The target is a DUF6650 family protein from Neglectibacter.

Target sequence: MGYRLNEFSTPIGGISWEKYITEEDRIQYLFFYLESKRILTNPISMEVVGECVNSALEIKSVLVEITKDISFSENNLNCIRQMISGCNDFLNNINEADYPHLIYKNKDRWEDLRFDTAMKTFREAFRQPIKEIEKQTGIVFKGHISDMW

Starting binder sequence: SVTIEEIRSLLDEIEAIVRRRKSPKQLNIVNELRARADRIEAAKDTISPKAYQFKLRSLKRFLEHALEKLRQ

The two are predicted to dock like this:
């Protein structure tokens, strides 16, 4: 079961009831969300660069939003920061000027190698902190973060 | 280590404030949070001790924050 962060807002005598959602609730939502993200799970060769940029921006936005108005354990907060850093590193490594030609997707082995490397690095930046969150919380991530081309 | 008794003590304190303010909506939320605490306790022997402690810590942090806001 997943929760949307804003669906749990209930004003109560000067309390914003977004804080009604526990850290456990937020971790369960995060895993459900990440399990659905094709940038993490599809064969890398099937991914489109522009869509991956949009997905990385969206994932970063969700990661920032999930930490609002609630105190996370230090370990889980560090794991979330690692995933945010992974998004930022990916966005810095994927320069639109280097991938201008969606029409000629298979024209250059160097471009494919760079994309494969960037995607594997991005996916590893999620794999490690997800494993640590599982260890800390007992909540199981049911997705498979693949290295397949 | 967090205990279910700590959780219930926090809920009792929150409930006292909410009842003093005569807010039926807030009281319904307290009742829902108390039901969550009861479900955590009922699950104690069916989940790992680590998962049990995480559930209690997660609920405790929320209740402590809520209580802080109510006291302002």
């Amino acid at each position: 079961m997943g929760y949307r962060l804003n669906e749990f807002s209930t004003p109560i005598g000067g309390i914003s009831w977004e804080k009604y959602i526990t850290e456990e609730d937020r971790i369960q939502y995060l895993f459900f969300y990440l399990e659905s993200k094709r940038i993490l799970t599809n064969p890398i060769s099937m991914e489109v660069v522009g869509e991956c940029v949009n997905s990385a921006l969206e994932i970063k936005s969700v990661l920032v939003e999930i930490t609002k108005d609630i105190s996370f354990s230090e370990n889980n907060l560090n794991c979330i920061r690692q995933m945010i850093s992974g998004c930022n590193d990916f966005l810095n490594n994927i320069n639109e000027a280097d991938y201008p030609h969606l029409i000629y997707k298979n024209k250059d082995r160097w471009e494919d190698l760079r994309f494969d490397t960037a995607m594997k690095t991005f996916r590893e930046a999620f794999r490690q902190p997800i494993k640590e969150i599982e260890k800390q919380t007992g909540i199981v991530f049911k997705g498979h973060i693949s290295d397949m081309w | 280590s967090v205990t279910i008794e700590e959780i219930r003590s926090l809920l009792d304190e929150i409930e006292a404030i909410v009842r003093r303010r005569k807010s039926p909506k807030q009281l319904n939320i307290v009742n829902e949070l108390r039901a969550r605490a009861d479900r955590i306790e009922a699950a104690k022997d069916t989940i790992s001790p680590k998962a049990y402690q995480f559930k209690l810590r997660s609920l405790k942090r929320f209740l402590e924050h809520a209580l802080e806001k109510l006291r302002q």

Every structure and binding effect described here is a computational prediction, not a measurement.

## Trial 1: position 55

The mutation is K to Y at position 55, in the binder's third helix, where the lysine rests against target E24 and forms a salt bridge with it. The variant's predicted hold on the target is weaker, and it is dropped. No reliable pose emerges, so the tyrosine's contacts are unknown, but losing the positive charge beside E24 is a likely cost.

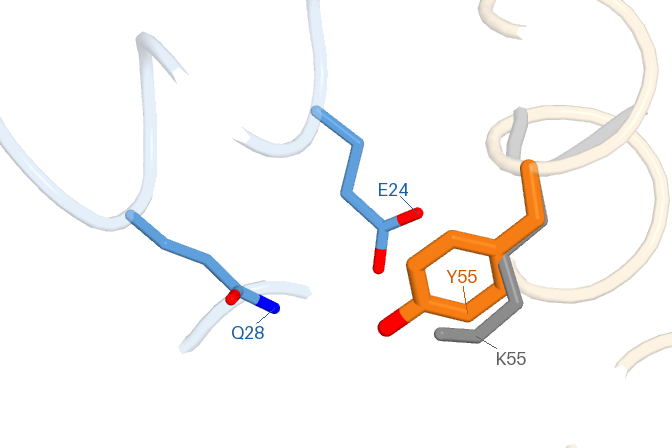
K to Y at position 55 near target E24 and Q28, laid onto the earlier design's pose, with the old side chain gray, the new one orange and target residues blue. Throughout, dashed lines are the polar contacts of just the one model drawn; the description keeps to bonds found in a majority of the models.

## Trial 2: positions 50 and 62

Helix 3 takes two mutations, K to T at position 50 and F to H at position 62. Binder K50 hydrogen-bonds to the backbone of target K135 and touches Q136, while binder F62 lies against target W17, Y20 and I21. Modeled together, they appear to enhance binding, and the pair enters the working design.

T50 keeps only the Q136 contact. H62 stays against Y20 and hydrogen-bonds to the W17 backbone, which a phenyl ring cannot do. The pose shifts, bringing binder V18 and Q26 onto W17 and giving Q26 a hydrogen bond to target E18, while binder R36 and S58 lose polar contacts. The histidine's bond may help, but neither mutation is tested alone.

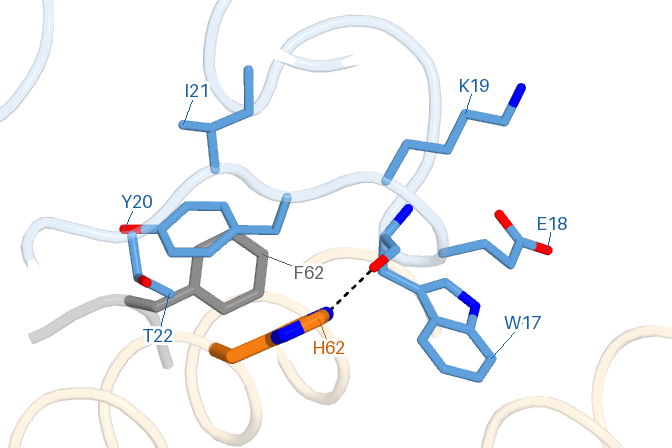
F to H at position 62, with target residues W17 through T22.

## Trial 3: position 29

Next is I to K at position 29, in helix 2, where the isoleucine touches target W17 and E18. Given this mutation, the model expects greatly improved binding, and the lysine is carried forward.

K29 keeps those contacts and adds a hydrogen bond to the E18 backbone. Elsewhere, binder S58 bonds to target T22 and the E24 backbone, though binder V18 leaves W17. Lysine probably fits because its long hydrocarbon stem can lie along the tryptophan while its amine reaches a backbone carbonyl.

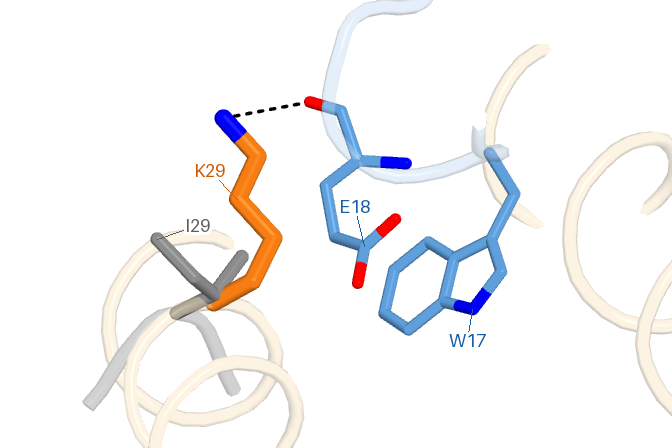
I to K at position 29, with target W17 and E18.

## Trial 4: position 70

The mutation is L to Y at position 70, near the end of helix 3, where the leucine sits against target W17. Grafting it onto the working design leaves the predicted grip about the same, so the leucine stays. Y70 touches target I15 and W17 and hydrogen-bonds to W17, but binder K29 loses its bond to the E18 backbone. The gains and losses may simply cancel.

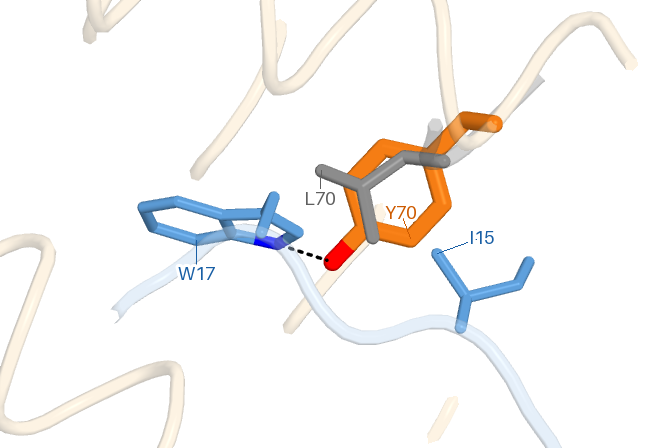
L to Y at position 70, with target I15 and W17 and the old binder laid onto the new pose.

## Trial 5: positions 54 and 55

This trial combines F to M at position 54 with K to F at position 55. Binder F54 lies against target E23, E24 and T137, and K55 pairs with E24. The predicted interface is far less stable, and neither mutation is kept. The model finds no dependable pose. Removing both a flat packing surface and a salt bridge could explain that, though the effects cannot be separated.

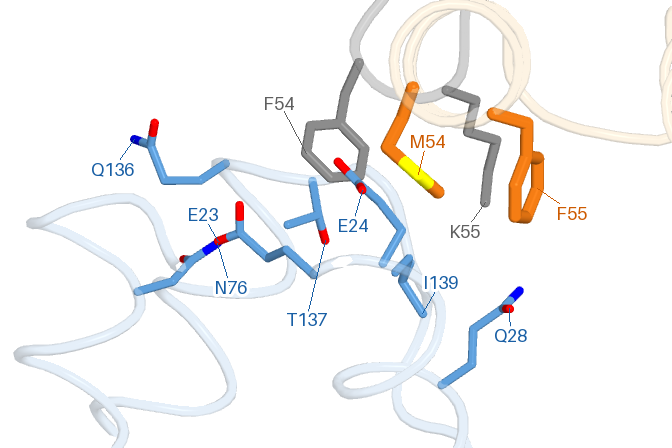
F to M at position 54 and K to F at position 55, with target residues including E23, E24 and T137.

## Trial 6: position 69

Here it is K to L at position 69, a helix 3 residue touching target W17. The variant's computed hold is stronger, and the leucine joins the working design. L69 also touches W17, and binder I14, in helix 1, now meets that ring too. An uncharged, greasy side chain probably suits this hydrophobic cluster better than lysine does.

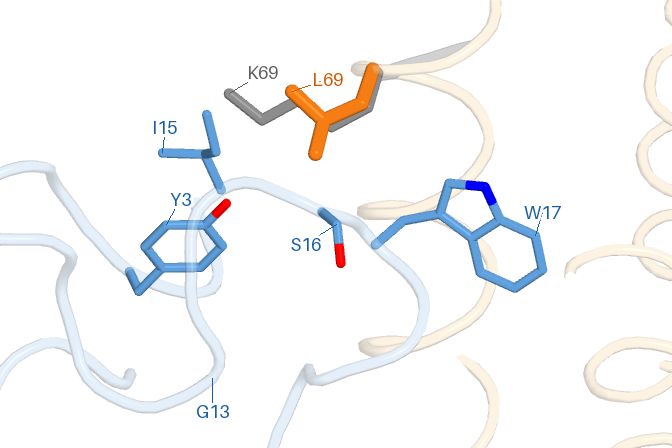
K to L at position 69, with target residues including I15, S16 and W17.

## Trial 7: position 29

The mutation is K to H at position 29, replacing the lysine that lies along target W17 and E18 and bonds to the E18 backbone. In the model it appears to impair binding severely, so the lysine stays.

H29 touches the same residues without making the backbone bond. Binder R36, which bridges to target D25 in the working design, switches to E24, and binder S58 loses its bond to the E24 backbone. Histidine is shorter and mostly neutral, so it probably cannot stand in for the lysine's amine.

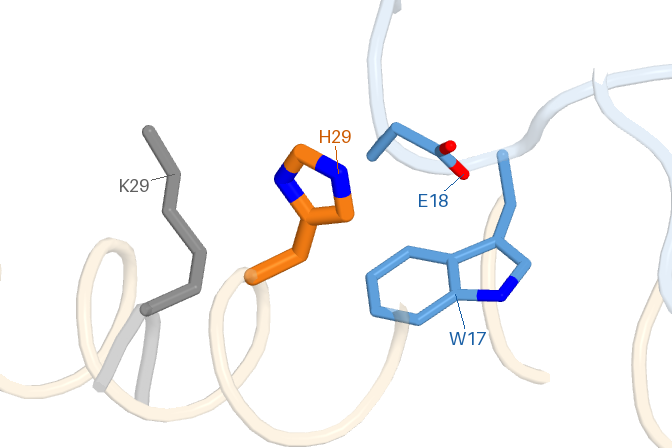
K to H at position 29, with target W17 and E18.

## Trial 8: position 31

Next is N to H at position 31, a helix 2 site with no consistent target contact. The model expects essentially unaltered binding, and the mutation is not kept. The histidine does not engage the target either, which likely explains the result.

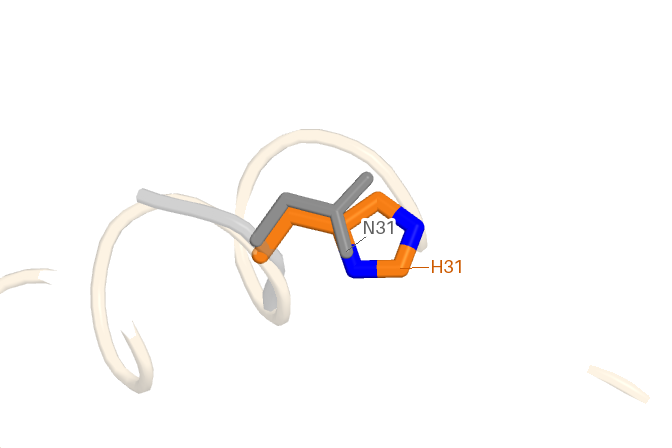
N to H at position 31, with no target residue near enough to draw.

## Trial 9: position 43

The mutation is A to S at position 43, also in helix 2 and clear of the target. Adding it leaves the predicted grip about where it was, so the alanine stays. The serine makes no lasting target contact. A hydrogen bond appears between binder R61 and the backbone of target S71, with no evident benefit.

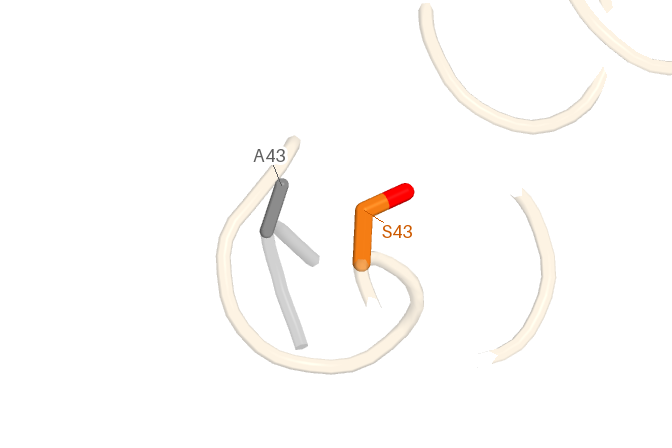
A to S at position 43, with no target residue close enough to show.

## Trial 10: positions 43 and 45

A to S at position 43 is now paired with D to G at position 45, both helix 2 sites off the interface. The modeled interface is plausibly as stable as before, and the working design is unchanged. Neither new residue engages the target. Glycine can destabilize a helix, but no such cost is apparent here.

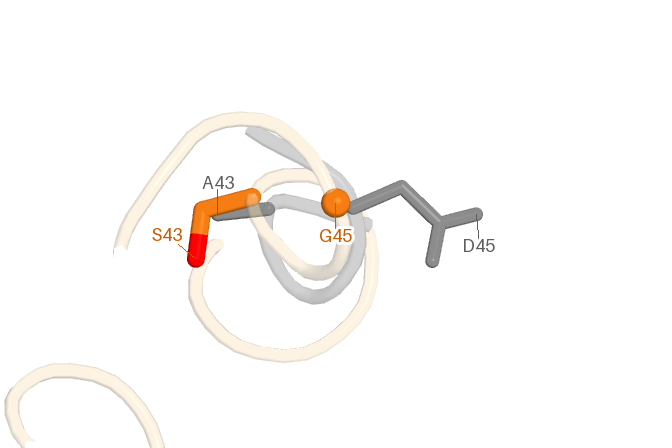
A to S at position 43 and D to G at position 45, with no target residue in drawing range.

## Trial 11: positions 43 and 68

This time A to S at position 43 comes with E to D at position 68, in helix 3. Neither original residue has a regular target contact. The variant's predicted hold is about the same, and it is set aside. Both replacements also stay off the target, and the bond from binder R61 to target S71 reappears without apparent gain.

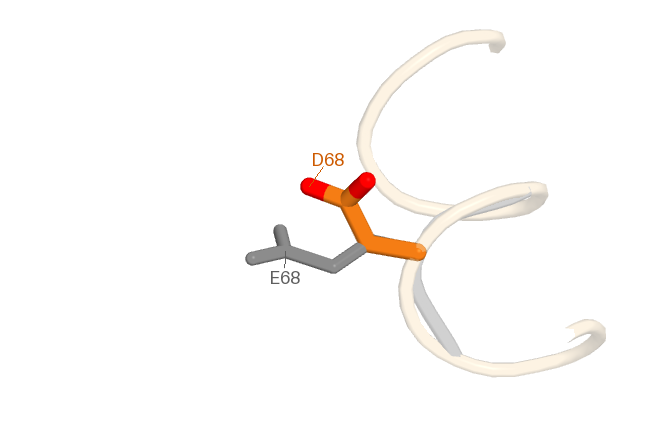
E to D at position 68, with the old binder laid onto the new pose and no target residue near enough to draw.

## Trial 12: position 69

The mutation is L to M at position 69, where the leucine rests on target W17. As modeled, it appears to leave binding largely unaffected, so the leucine remains. M69 touches W17 as well. Since methionine matches leucine and leucine beats lysine, nonpolar character seems to matter more here than exact shape.

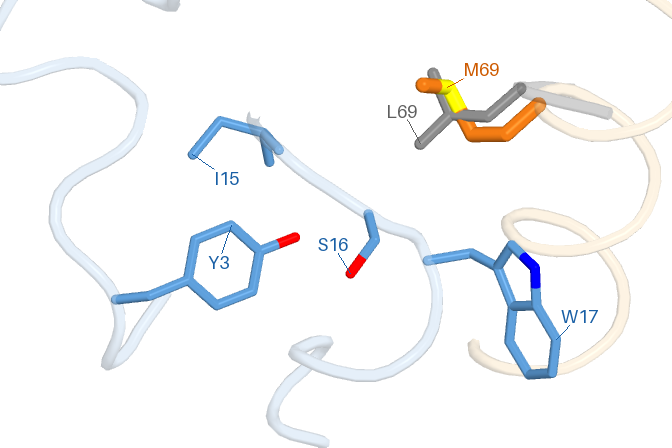
L to M at position 69, with target Y3, I15, S16 and W17.

## Trial 13: position 68

E to D at position 68 is now tried alone, at a site with no persistent target contact. The model expects much the same binding, and the glutamate stays. Aspartate keeps the charge and likewise stays off the target, so little change is unsurprising.

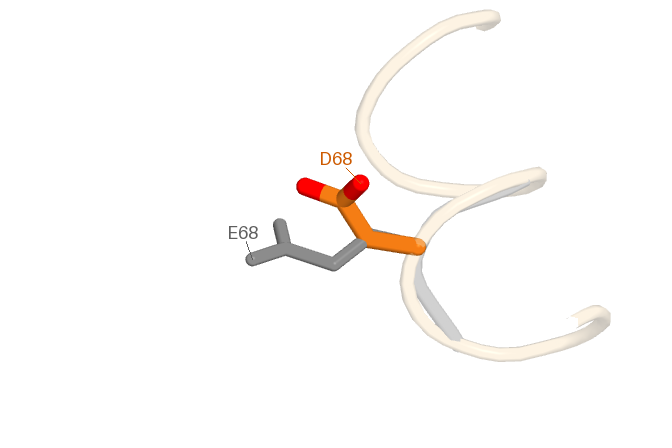
E to D at position 68 alone, with the old binder laid onto the new pose and no target residue close enough to show.

## Trial 14: position 26

The mutation is Q to N at position 26, in helix 2. The glutamine touches target W17 and E18 and hydrogen-bonds to E18. Grafting in asparagine greatly loosens the predicted grip, and it is dropped.

N26 touches only W17, and the pose shifts. Binder K29 and S58 lose their bonds to the target's E18 and E24 backbone, respectively, and binder R36 trades D25 for E24. The amide is the same but sits one carbon closer to the helix, so reach is the likely problem.

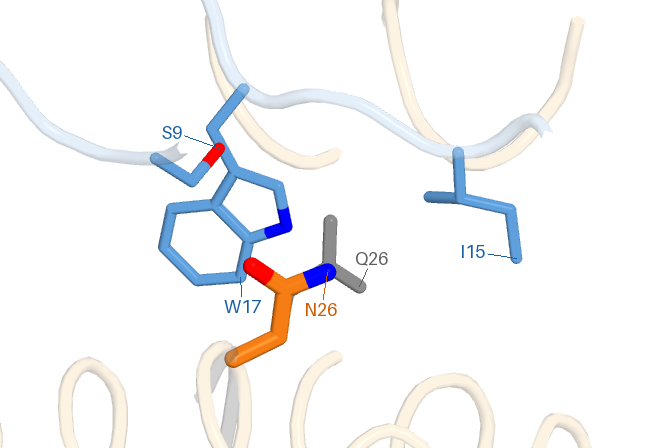
Q to N at position 26, with target S9, I15 and W17 and the old binder laid onto the new pose.

## Trial 15: position 29

Here it is K to N at position 29, replacing the lysine that touches target W17 and E18 and bonds to the E18 backbone. The computed interface is far less stable, so the lysine is retained.

N29 touches both residues and does hydrogen-bond to E18, but not to its backbone. Binder Q26 loses E18, and binder R36 again leaves D25. Isoleucine, histidine and asparagine all miss the backbone bond, which suggests the site needs lysine's length and charged tip.

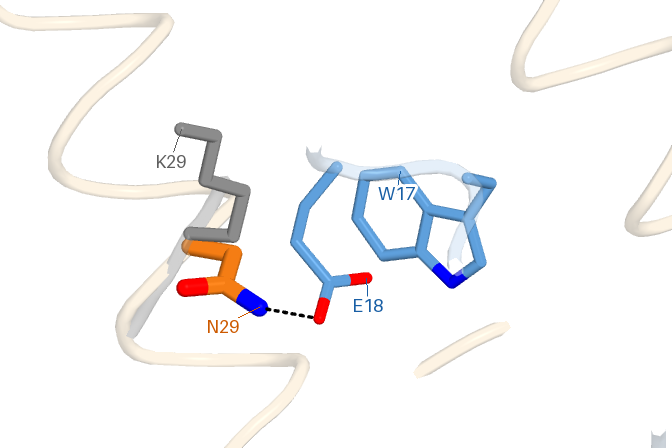
K to N at position 29, with target W17 and E18 and the old binder laid onto the new pose.

## Trial 16: position 54

The mutation is F to Y at position 54, whose ring lies against target E23, E24 and T137. The variant's predicted hold is weaker, and the phenylalanine stays.

Y54 keeps that packing and adds hydrogen bonds to E23 and the E24 backbone. However, the binder loses the R36 bridge to D25, the A51 contact with T137 and the S58 bond to T22. Accommodating the hydroxyl may disturb the neighbors more than its bonds repay.

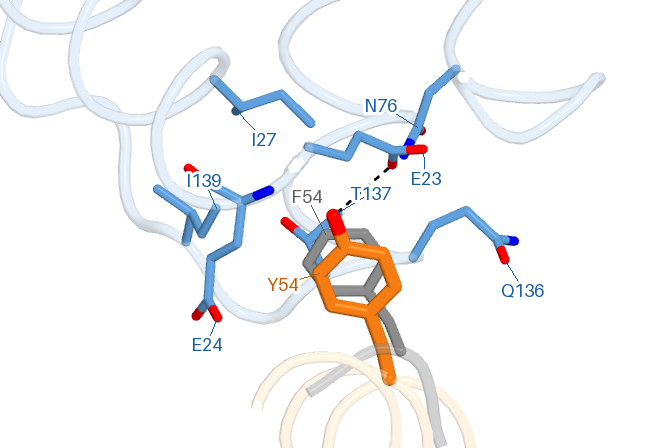
F to Y at position 54, with target residues including E23, E24 and T137.

## What this target wants

The best design overall is the one from trial 6, predicted to bind far better than the start. It carries I to K at position 29, K to T at position 50, F to H at position 62 and K to L at position 69.

Final binder sequence: SVTIEEIRSLLDEIEAIVRRRKSPKQLNKVNELRARADRIEAAKDTISPTAYQFKLRSLKRHLEHALELLRQ

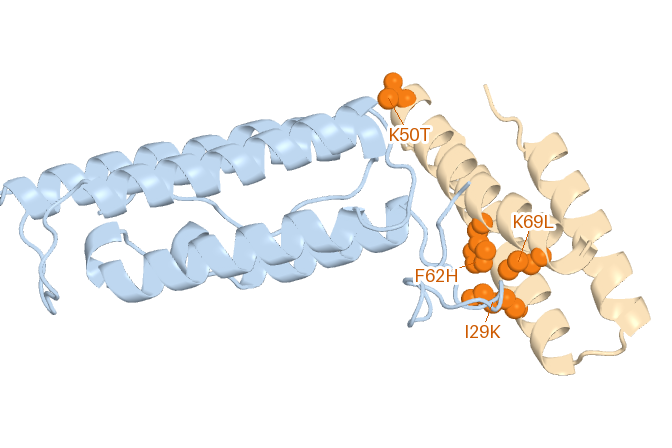
The whole final complex, with the target pale blue, the binder pale orange and the side chains that differ from the start as orange spheres.

The predictions favor a binder that grips two patches. The first is the target loop around W17, whose ring is surrounded by binder I14, Q26, K29, H65, A66, L69 and L70. Position 69 does best with a nonpolar residue, leucine or methionine, and position 70 accepts leucine or tyrosine. Long polar side chains secure the loop, with Q26 bonding to E18 and K29 to its backbone. H62 bonds to the W17 backbone, though its benefit is only seen together with T50.

The second patch is the target's acidic run of E23, E24 and D25, with nearby T22, Q136 and T137. Here the favored arrangement has a plain phenyl ring at binder position 54, positive charges at 55 and 36 facing E24 and D25, and a small hydroxyl at 58 bonding to T22 and the target backbone.

The predictions argue against shorter side chains at 26 and 29, an aromatic in place of K55, and extra hydrogen bonds that come at the expense of neighboring contacts, as with tyrosine at 54. The mutations tried at 31, 43, 45 and 68, all off the interface, make little predicted difference.